# Fitting an antibody to a fungal cytochrome b5 domain

The site on this fungal cytochrome b5 heme-binding domain-containing protein posed a problem of mixed chemistry. Acidic and basic side chains lay beside leucines and aromatic rings, so an antibody Fv had to cover greasy surface without stranding the neighbouring charges. All structures and outcomes here were computed from models of the interface, and none was measured.

Target sequence: MVPPTTTKPPPKPSAKRGKVMLAPGHGPLDWANLKKSGQDLRGVDTLLRVTPSMLKEHRTRDDAWSAFNGKVYNVTSYLPYHPGGEKELMRVAGRDGSKLFALTHAWVNLDYMLDACLIGFLVPEP

Starting Fv: VH: EVQLEQSGAELMKPGASVKISCKATGYNSKYFVIEWIKQRPGHSLEWIGEIYVKLGYAYYNEKVKGKVTFTADASSNTAYMQLSSLTSEDSAVYYCARIRRNVEYWGQGTTLTVSS VL: DIELTQSPATLSVTPGDSVSLSCRASQSVGYILHWYQQKSHESPRLLIKYVSTLASGIPSRFSGSGSGTDFTLSINSVETEDFGVYFCQQISPNGVTFGGGTKLDIK

This is the structural model for those sequences.
């Protein structure tokens, strides 16, 4: 979970087409710095085999997991930094976001962007 | 502090079965996972599989199909590994392990000797 | 199945030398690659996780690098306490694999 952002006016929109204006301190450099900070962005002890039932339990804004292309990420800390906005990412909280987002070309960079948030692999129910 | 305590050494005859235990203390997570790892003398580490102690989900290395069964007692935080139809190839040190992001825990190992 | 091939099998060095140990994967493992140290009669000890992140309590003379299929554990200025066997480990959806090990002997 990230601390509340400032109330300062947001910066101008980023260069990436289709993005929403983010709160100050939540640009790509800020996300990179958070990833390097040593802060625990995963919240799990080891890499897990995550079933859909497990995934569904993590669908709130302060505890959000999502799966993309077979990998499960804790996206909670990333929500304020997401170029498409928190609301759009929350649509796939607790479920597999690969198909529902239809953002295949944008999601090519997701493994890179969320590497520090990886918590495991999506597996079938036993 | 998390600790993993394994059952003691076993001396077994070929064809027998054995059950090795691993009790975890100092930790109680819903997604608590115990890994089982085999090491034969002079060989590398070999992953046997893992069990989610609270959920009861077990996942096995395909190489151990039919040889190994994992069970767990969620109330005591204890994982069990049973090996059946023992052969000399099963003689090894068996570790249970629990991995954390910055700290990991290994049991002390259980030596299994299978001798005819 | 992903295979990890470590080289060399044995490496003899003088304390103070800097060394590199290789781990090569049969297919890409991305960045989920860890390194362990095992001394005689002891359980393995995690050194490096996710290619390059030092585990808690590990001296800064240890470092890791690489990506994809080719990974390196480096020890800058080897100390006598560093001898033992070093293993790489990968984690994938299909399971966990360890390399065959590199034995580091003090010359």
């Amino acid at each position: 979970m990230v601390p509340p952002t400032t109330t300062k006016p947001p910066p101008k929109p980023s260069a990436k087409r289709g993005k929403v204006m983010l709160a100050p301190g939540h640009g790509p450099l800020d996300w990179a710095n958070l990833k390097k900070s040593g802060q625990d962005l995963r919240g799990v002890d080891t890499l897990l085999r995550v079933t859909p039932s497990m995934l569904k339990e993590h669908r709130t804004r302060d505890d959000a997991w999502s799966a993309f292309n077979g990998k499960v990420y804790n996206v909670t800390s990333y929500l304020p930094y997401h170029p498409g906005g928190e609301k759009e990412l929350m649509r796939v909280a607790g479920r597999d976001g690969s198909k529902l987002f239809a953002l295949t070309h944008a999601w090519v960079n997701l493994d890179y962007m969320l590497d520090a948030c990886l918590i495991g692999f999506l597996v079938p129910e036993p | 502090e998390v600790q993993l305590e394994q059952s003691g050494a076993e001396l077994m005859k070929p064809g027998a079965s054995v059950k090795i235990s691993c009790k975890a203390t100092g930790y109680n997570s819903k997604y608590f996972v115990i890994e089982w790892i085999k090491q034969r003398p002079g060989h590398s580490l070999e992953w046997i599989g893992e069990i989610y102690v609270k959920l009861g989900y077990a996942y096995y290395n395909e190489k151990v199909k039919g040889k190994v069964t994992f069970t767990a007692d969620a109330s005591s935080n204890t994982a069990y590994m049973q090996l059946s139809s023992l052969t000399s190839e099963d003689s090894a040190v068996y570790y249970c392990a629990r991995i954390r992001r910055n700290v990991e825990y290994w049991g002390q190992g259980t030596t299994l000797t299978v001798s005819s | 199945d992903i295979e990890l091939t470590q080289s060399p099998a044995t490496l003899s060095v003088t304390p103070g030398d800097s060394v590199s140990l290789s781990c090569r994967a049969s297919q890409s493992v991305g960045y989920i690659l860890h390194w362990y140290q095992q001394k005689s009669h002891e359980s393995p000890r995690l050194l490096i996780k996710y290619v390059s992140t030092l585990a808690s309590g590990i001296p800064s003379r240890f470092s890791g690098s690489g990506s994809g299929t080719d990974f390196t554990l480096s020890i800058n200025s080897v100390e006598t306490e560093d001898f033992g066997v070093y293993f790489c480990q990968q984690i994938s959806p299909n399971g966990v694999t360890f390399g065959g090990g590199t034995k580091l002997d003090i010359k």

Numbering ran sequentially along each chain, without an antibody numbering scheme. Binder residues are marked heavy or light, and unmarked residues belong to the target. Each step was built on and compared with the parent, the best design up to that point.

## 1. Light P93A

Light Pro93, in CDR-L3, lay against Phe121 and hydrogen-bonded through its backbone to Arg49. With alanine there, predicted affinity held level, and the parent stayed. Light Ala93 lost the hydrogen bond but still met Phe121, while heavy Tyr59 reached Val123. The proline ring appeared dispensable.

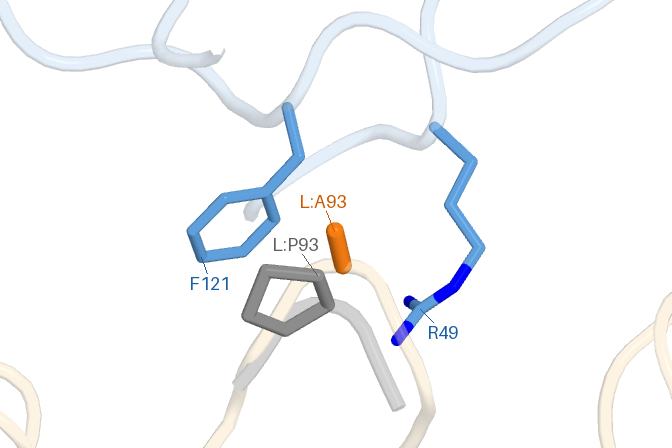
Light P93A beside Arg49 and Phe121, with the old side chain gray, the new one orange and target residues blue. In every panel, a dashed line is a polar contact in that particular model; a bond that most other predictions lack is treated as absent in the text.

## 2. Heavy R101G, light Y50H and light G95D

Heavy Arg101, in CDR-H3, formed a salt bridge with Asp40 while resting against the like-charged Arg42. Light Tyr50 grazed Arg42 and Leu47, and light Gly95 grazed Arg49. The variant came out behind in the prediction and was dropped. Heavy Gly101 only brushed Asp45 and Thr46, and neither new light residue held a steady contact. Losing the salt bridge was a plausible cost, though it was not tested alone.

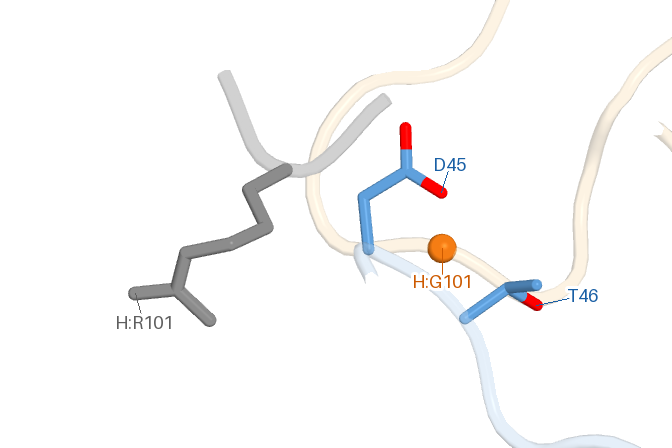
Heavy R101G near Asp45 and Thr46, with the old binder overlaid on the new pose.

## 3. Heavy V33L

Heavy Val33, in CDR-H1, sat against Thr46. Leucine was predicted to be tolerated but did not displace the parent. It kept Thr46 and reached Leu48, while light Ile32 lost Leu47, so one hydrophobic contact may simply have been traded for another.

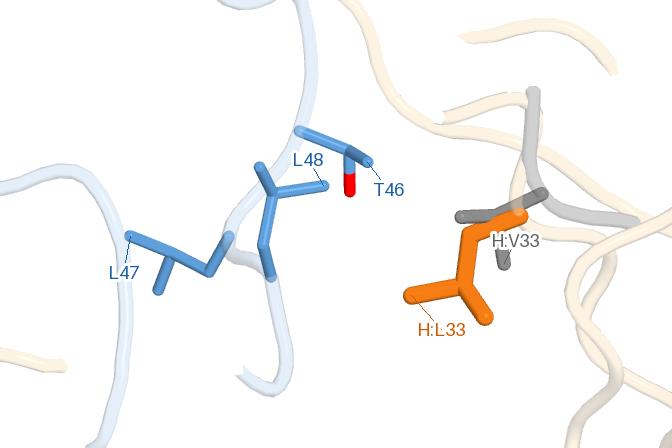
Heavy V33L with Thr46, Leu47 and Leu48.

## 4. Heavy R100Y, light Y50Q and light S92Q

Heavy Arg100 leaned on Asp45. Light Tyr50 skimmed Arg42 and Leu47, and light Ser92 skimmed Arg49 and Phe121. Expected binding was about the same, and the parent stood. Heavy Tyr100 still covered Asp45, suggesting that this contact needed no positive charge. The glutamines stayed peripheral, and light Tyr31 and light Ile32 lost packing around Leu118 and Phe121 without evident cost.

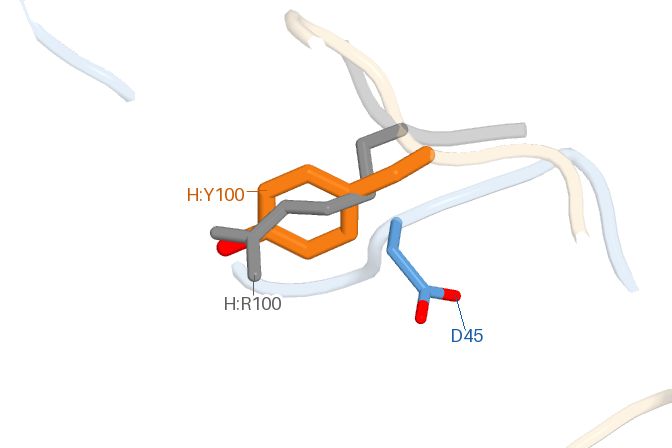
Heavy R100Y next to Asp45.

## 5. Heavy V33F

This change put an aromatic ring in place of heavy Val33, the neighbour of Thr46. Predicted affinity fell, and valine was retained. Like leucine, the ring touched Thr46 and Leu48, but heavy Tyr52 lost Leu48 and heavy Tyr27 lost its packing against Asp45. A new salt bridge from heavy Arg100 to Asp45 did not compensate. The rigid ring probably crowded a space that could accept leucine.

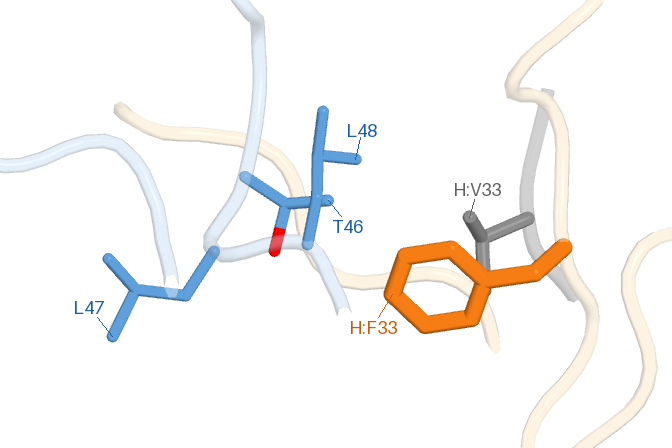
Heavy V33F with Thr46, Leu47 and Leu48.

## 6. Heavy Y57H, heavy Y59L and light S92M

In CDR-H2, heavy Tyr57 covered Thr51 and Pro126, and heavy Tyr59 lay along Arg49. Light Ser92 had only glancing contact with Arg49 and Phe121. The variant was expected to be a much weaker binder and was set aside. Heavy His57 left both partners and merely brushed Met54, heavy Leu59 kept Arg49, and light Met92 remained marginal. Losing the broad tyrosine faces was the likeliest cause, though no change was isolated.

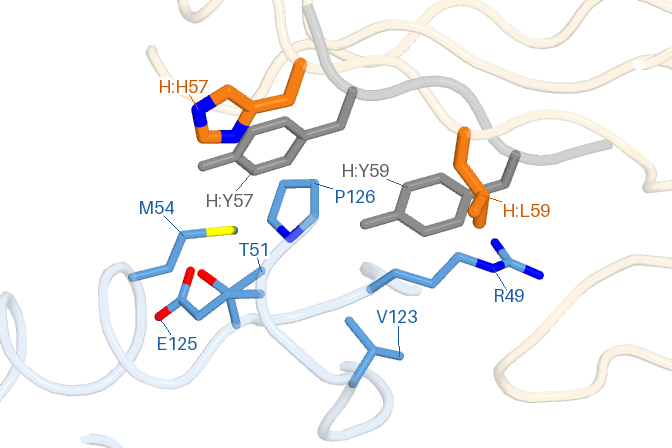
Heavy Y57H and Y59L amid Arg49, Thr51, Met54, Val123 and Pro126.

## 7. Heavy E50F, Y59E and I99Y

Heavy Glu50 formed a salt bridge with Arg49, heavy Tyr59 flanked the same arginine, and heavy Ile99 grazed Asp45 and Thr46. The combination was predicted to be severely damaging and went no further. The complex could not be modelled reliably, so no new contacts could be assigned. Removing both the countercharge and the aromatic neighbour of Arg49 might have been responsible, as might the added bulk in CDR-H3.

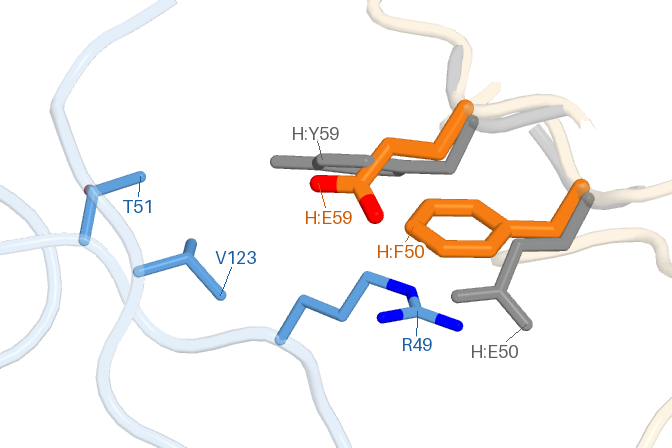
Heavy Y59E and E50F near Arg49, Thr51 and Val123, with the variant overlaid on the earlier design's pose.

## 8. Heavy V103G, light S92T and light P93A

Heavy Val103 had no lasting target contact. Light Ser92 brushed Arg49 and Phe121, while light Pro93 packed against Phe121 and made a backbone hydrogen bond to Arg49. This variant came out ahead in the prediction and became the parent.

Light Thr92 and light Ala93 both hydrogen-bonded to Arg49 through the backbone, and heavy Gly103 stayed off the target. Light Ile91 gained Phe121, light Tyr31 gained Asp111, and heavy Arg100 paired with Asp45 as heavy Tyr27 let go of it. CDR-L3 seemed better seated. Since light P93A alone had been neutral, the gain presumably needed at least one of the other changes.

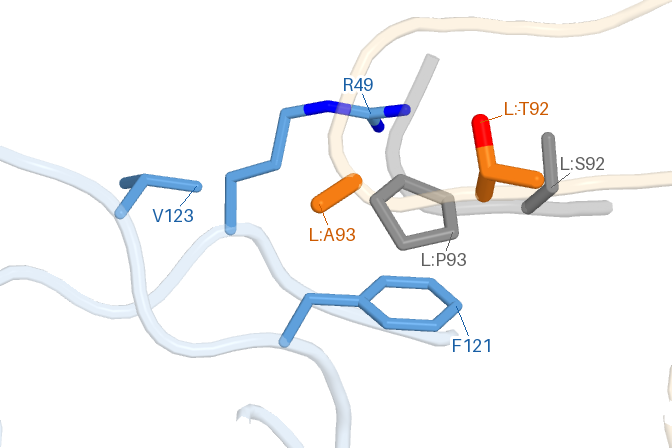
Light P93A and S92T with Arg49, Phe121 and Val123.

## 9. Heavy L55Y

Heavy Leu55, in CDR-H2, rested on Met54. Tyrosine made for a weaker predicted binder and was not kept. It retained Met54 and added a hydrogen bond to Glu57, but light Tyr31 lost Asp111, and both it and light Ile32 lost Leu118. The larger ring may have tilted the Fv, gaining a polar contact at the expense of packing elsewhere.

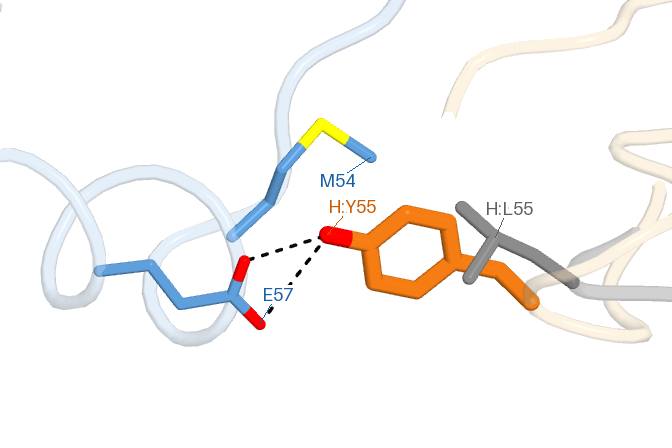
Heavy L55Y beside Met54 and Glu57.

## 10. Heavy Y31L, light Y50T and light A93E

Heavy Tyr31 nestled against Leu48, Met54 and Trp65 and hydrogen-bonded to His58. Light Tyr50 grazed Arg42 and Leu47, and light Ala93 engaged Arg49 and Phe121. Predicted affinity dropped, leaving the parent in place. Heavy Leu31 kept only Leu48, light Thr50 made no steady contact, and light Glu93 kept Phe121 but lost the bond to Arg49. Heavy Arg101 also shifted from Asp40 toward Leu47 and Leu118. The underfilled tyrosine pocket was one likely contributor among several.

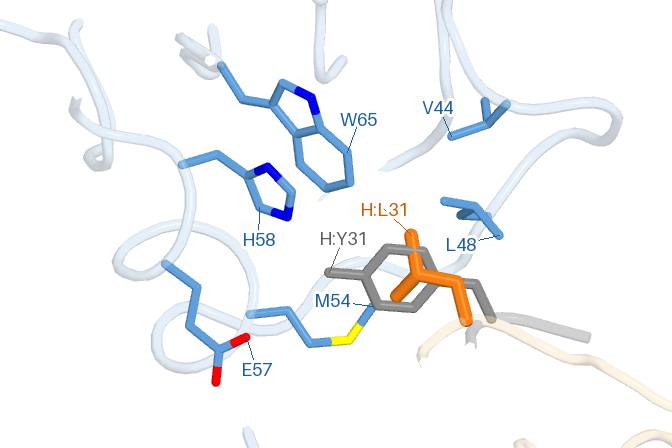
Heavy Y31L among Leu48, Met54, His58 and Trp65.

## 11. Light I32L

Light Ile32, in CDR-L1, packed against Leu118 and Phe121. Swapping it for its isomer left the prediction essentially unchanged, so isoleucine stayed. Leucine held the same partners, although light Tyr31 slipped off Asp111 and Leu118. Either aliphatic shape apparently suited this patch.

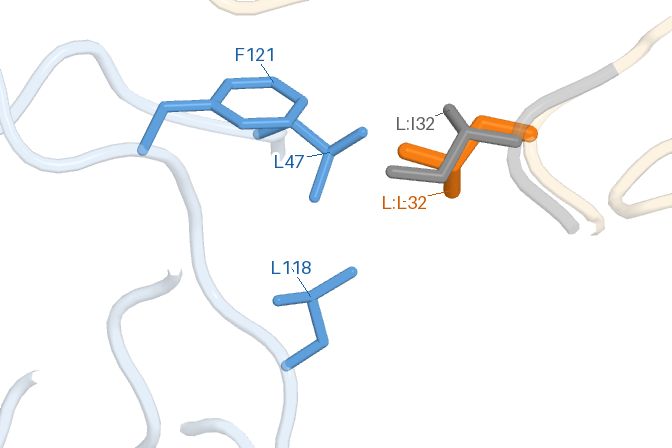
Light I32L with Leu47, Leu118 and Phe121.

## 12. Light I32R

Here arginine replaced light Ile32 against Leu118 and Phe121. Predicted affinity fell sharply, and the change was discarded. Light Arg32 touched Leu47 and Phe121 but lost Leu118. In CDR-H3, heavy Ile99 lost its backbone bond to Thr46, and heavy Arg100 ceded Asp45 to heavy Arg101 and drew near the like-charged Arg49. Placing a charge among hydrophobic side chains probably carried a desolvation cost and unsettled the adjacent loop.

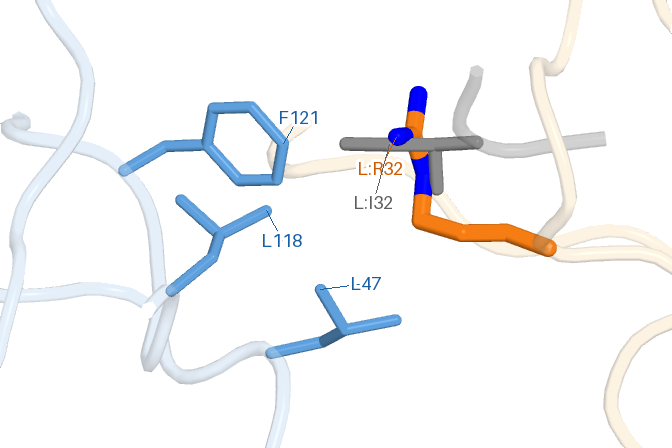
Light I32R with Leu47, Leu118 and Phe121.

## 13. Heavy I99G

Heavy Ile99 made a backbone hydrogen bond to Thr46. Removing its side chain was predicted to be advantageous, and this design became the parent. Heavy Gly99 itself only brushed Asp45 and Thr46, but heavy Val33 regained Thr46, and heavy Arg101 settled against Gly43 and hydrogen-bonded to its backbone. Some contacts of heavy Arg100 and heavy Arg101 with Asp45 were lost. Glycine's small size and flexibility likely let CDR-H3 fit this target loop better.

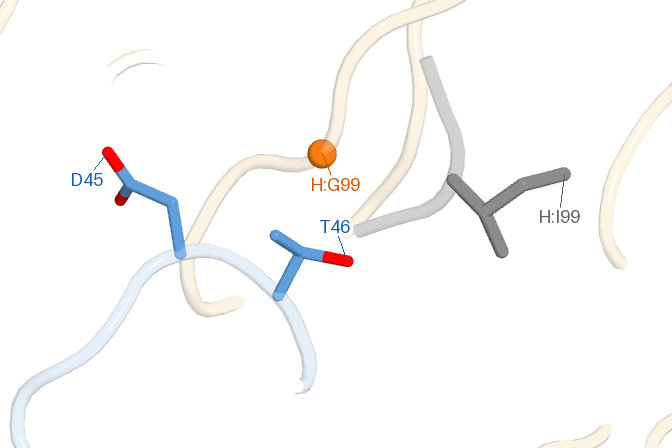
Heavy I99G near Asp45 and Thr46.

## 14. Heavy S29T

Heavy Ser29, in CDR-H1, was just within reach of Asp45. Threonine came out level in the prediction and was not adopted. It remained equally peripheral, so the extra methyl group apparently found little to do. Heavy Arg101 lost its salt bridge to Asp45, for no reason evident from the contacts.

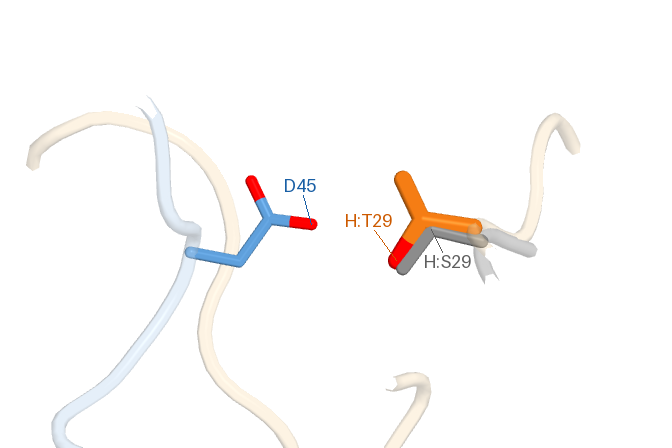
Heavy S29T near Asp45.

## 15. Light Y31I, T92S and N94G

Light Tyr31 spanned Asp111, Asp115 and Leu118. Light Thr92 bonded to Arg49 through its backbone, and light Asn94 grazed that arginine. The set was predicted to be tolerated, and the parent remained. Light Ile31 kept only Asp115, light Gly94 had no steady contact, and light Ile91 lost Phe121. Light Ser92 preserved the backbone bond, which may have mattered more than the lost packing.

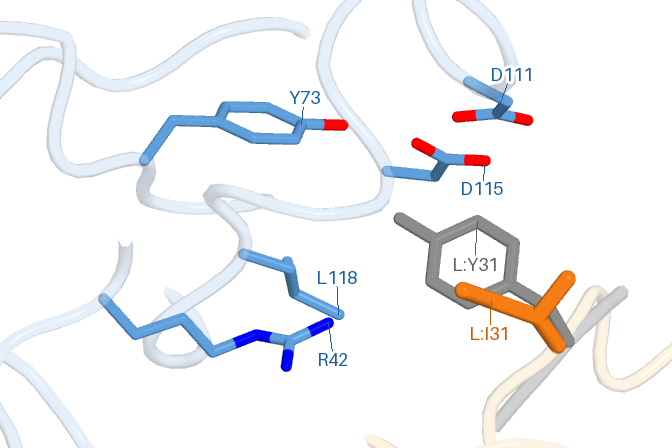
Light Y31I with Asp111, Asp115 and Leu118.

## 16. Heavy S29V, heavy G99P and light N94F

All three original residues touched the target faintly: heavy Ser29 at Asp45, heavy Gly99 at Asp45 and Thr46, and light Asn94 at Arg49. The variant came out far behind in the prediction and was dropped. Heavy Val29 lost contact, and light Phe94 stayed marginal. Heavy Pro99 pressed on Thr46, while heavy Arg101 lost Gly43 and its salt bridge to Asp45. Proline may have stiffened the loop that glycine had freed, though the other changes could have contributed.

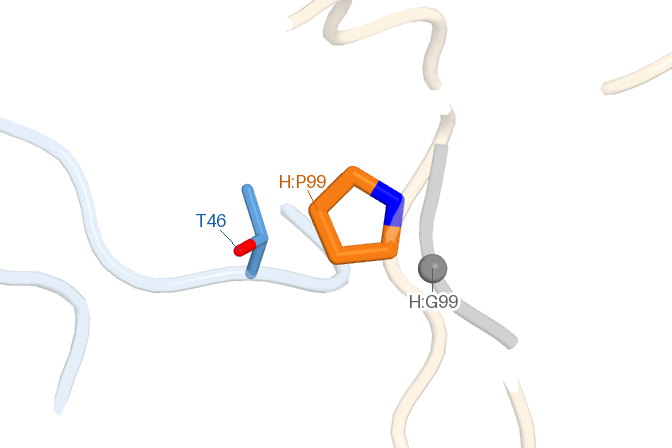
Heavy G99P beside Thr46, with the old binder overlaid on the new pose.

## 17. Heavy Y31D, light Y50I and light T92Y

Heavy Tyr31 filled the space among Leu48, Met54, His58 and Trp65, hydrogen-bonding to the histidine. Light Tyr50 by now packed against Arg42 and Leu47, and light Thr92 held Arg49 through its backbone. A much weaker binder was predicted, and the parent was kept.

Heavy Asp31 made no steady contact, and the salt bridges from heavy Lys30 to Glu57 and from heavy Arg101 to Asp45 broke. Light Ile50 only skimmed Arg42, while light Tyr92 kept the backbone bond. A short carboxylate seemed ill suited to a greasy pocket near Glu57, but the lost light-chain ring could have shared the blame.

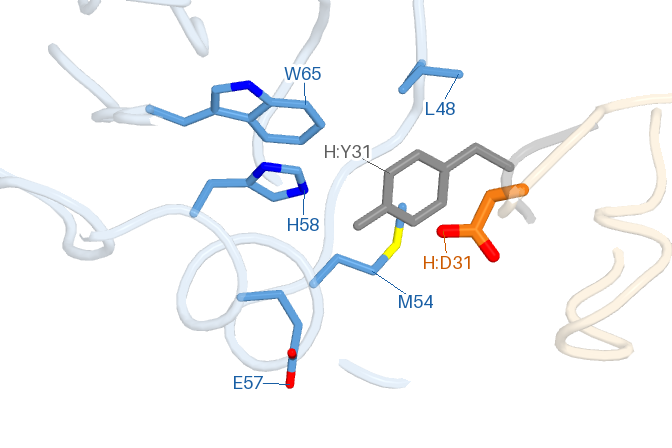
Heavy Y31D among Leu48, Met54, Glu57, His58 and Trp65.

## What this target wanted from a binder

The best design came from step 13 and carried heavy I99G and V103G with light S92T and P93A. It was expected to be a far stronger binder than the starting Fv, and its interface was modelled with confidence.

Final Fv: VH: EVQLEQSGAELMKPGASVKISCKATGYNSKYFVIEWIKQRPGHSLEWIGEIYVKLGYAYYNEKVKGKVTFTADASSNTAYMQLSSLTSEDSAVYYCARGRRNGEYWGQGTTLTVSS VL: DIELTQSPATLSVTPGDSVSLSCRASQSVGYILHWYQQKSHESPRLLIKYVSTLASGIPSRFSGSGSGTDFTLSINSVETEDFGVYFCQQITANGVTFGGGTKLDIK

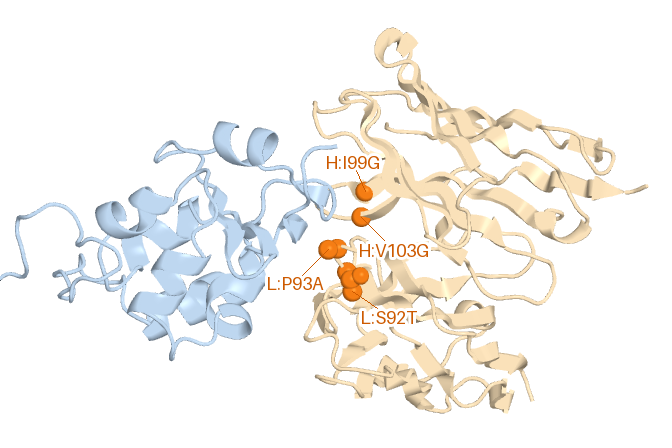
The whole final complex, with the target pale blue, the binder pale orange and side chains that differ from the start as orange spheres.

The predictions favored surrounding Arg49 with an acid at heavy 50, tyrosines at heavy 52 and 59, and backbone hydrogen bonds from light 92 and 93. They also favored heavy Tyr31 in the pocket by Trp65, heavy Tyr57 over Thr51 and Pro126, and heavy Lys30 and heavy Arg101 opposite the acidic Glu57, Asp40 and Asp45. Support for these came from contacts and combined changes, so their individual worth remained uncertain.

Single changes gave firmer guidance. The predictions favored isoleucine or leucine at light 32 against Leu118 and Phe121, valine or leucine at heavy 33, leucine at heavy 55, and glycine at heavy 99. They disfavored arginine at light 32 and the aromatic rings tried at heavy 33 and 55, where a new local contact came with lost packing elsewhere.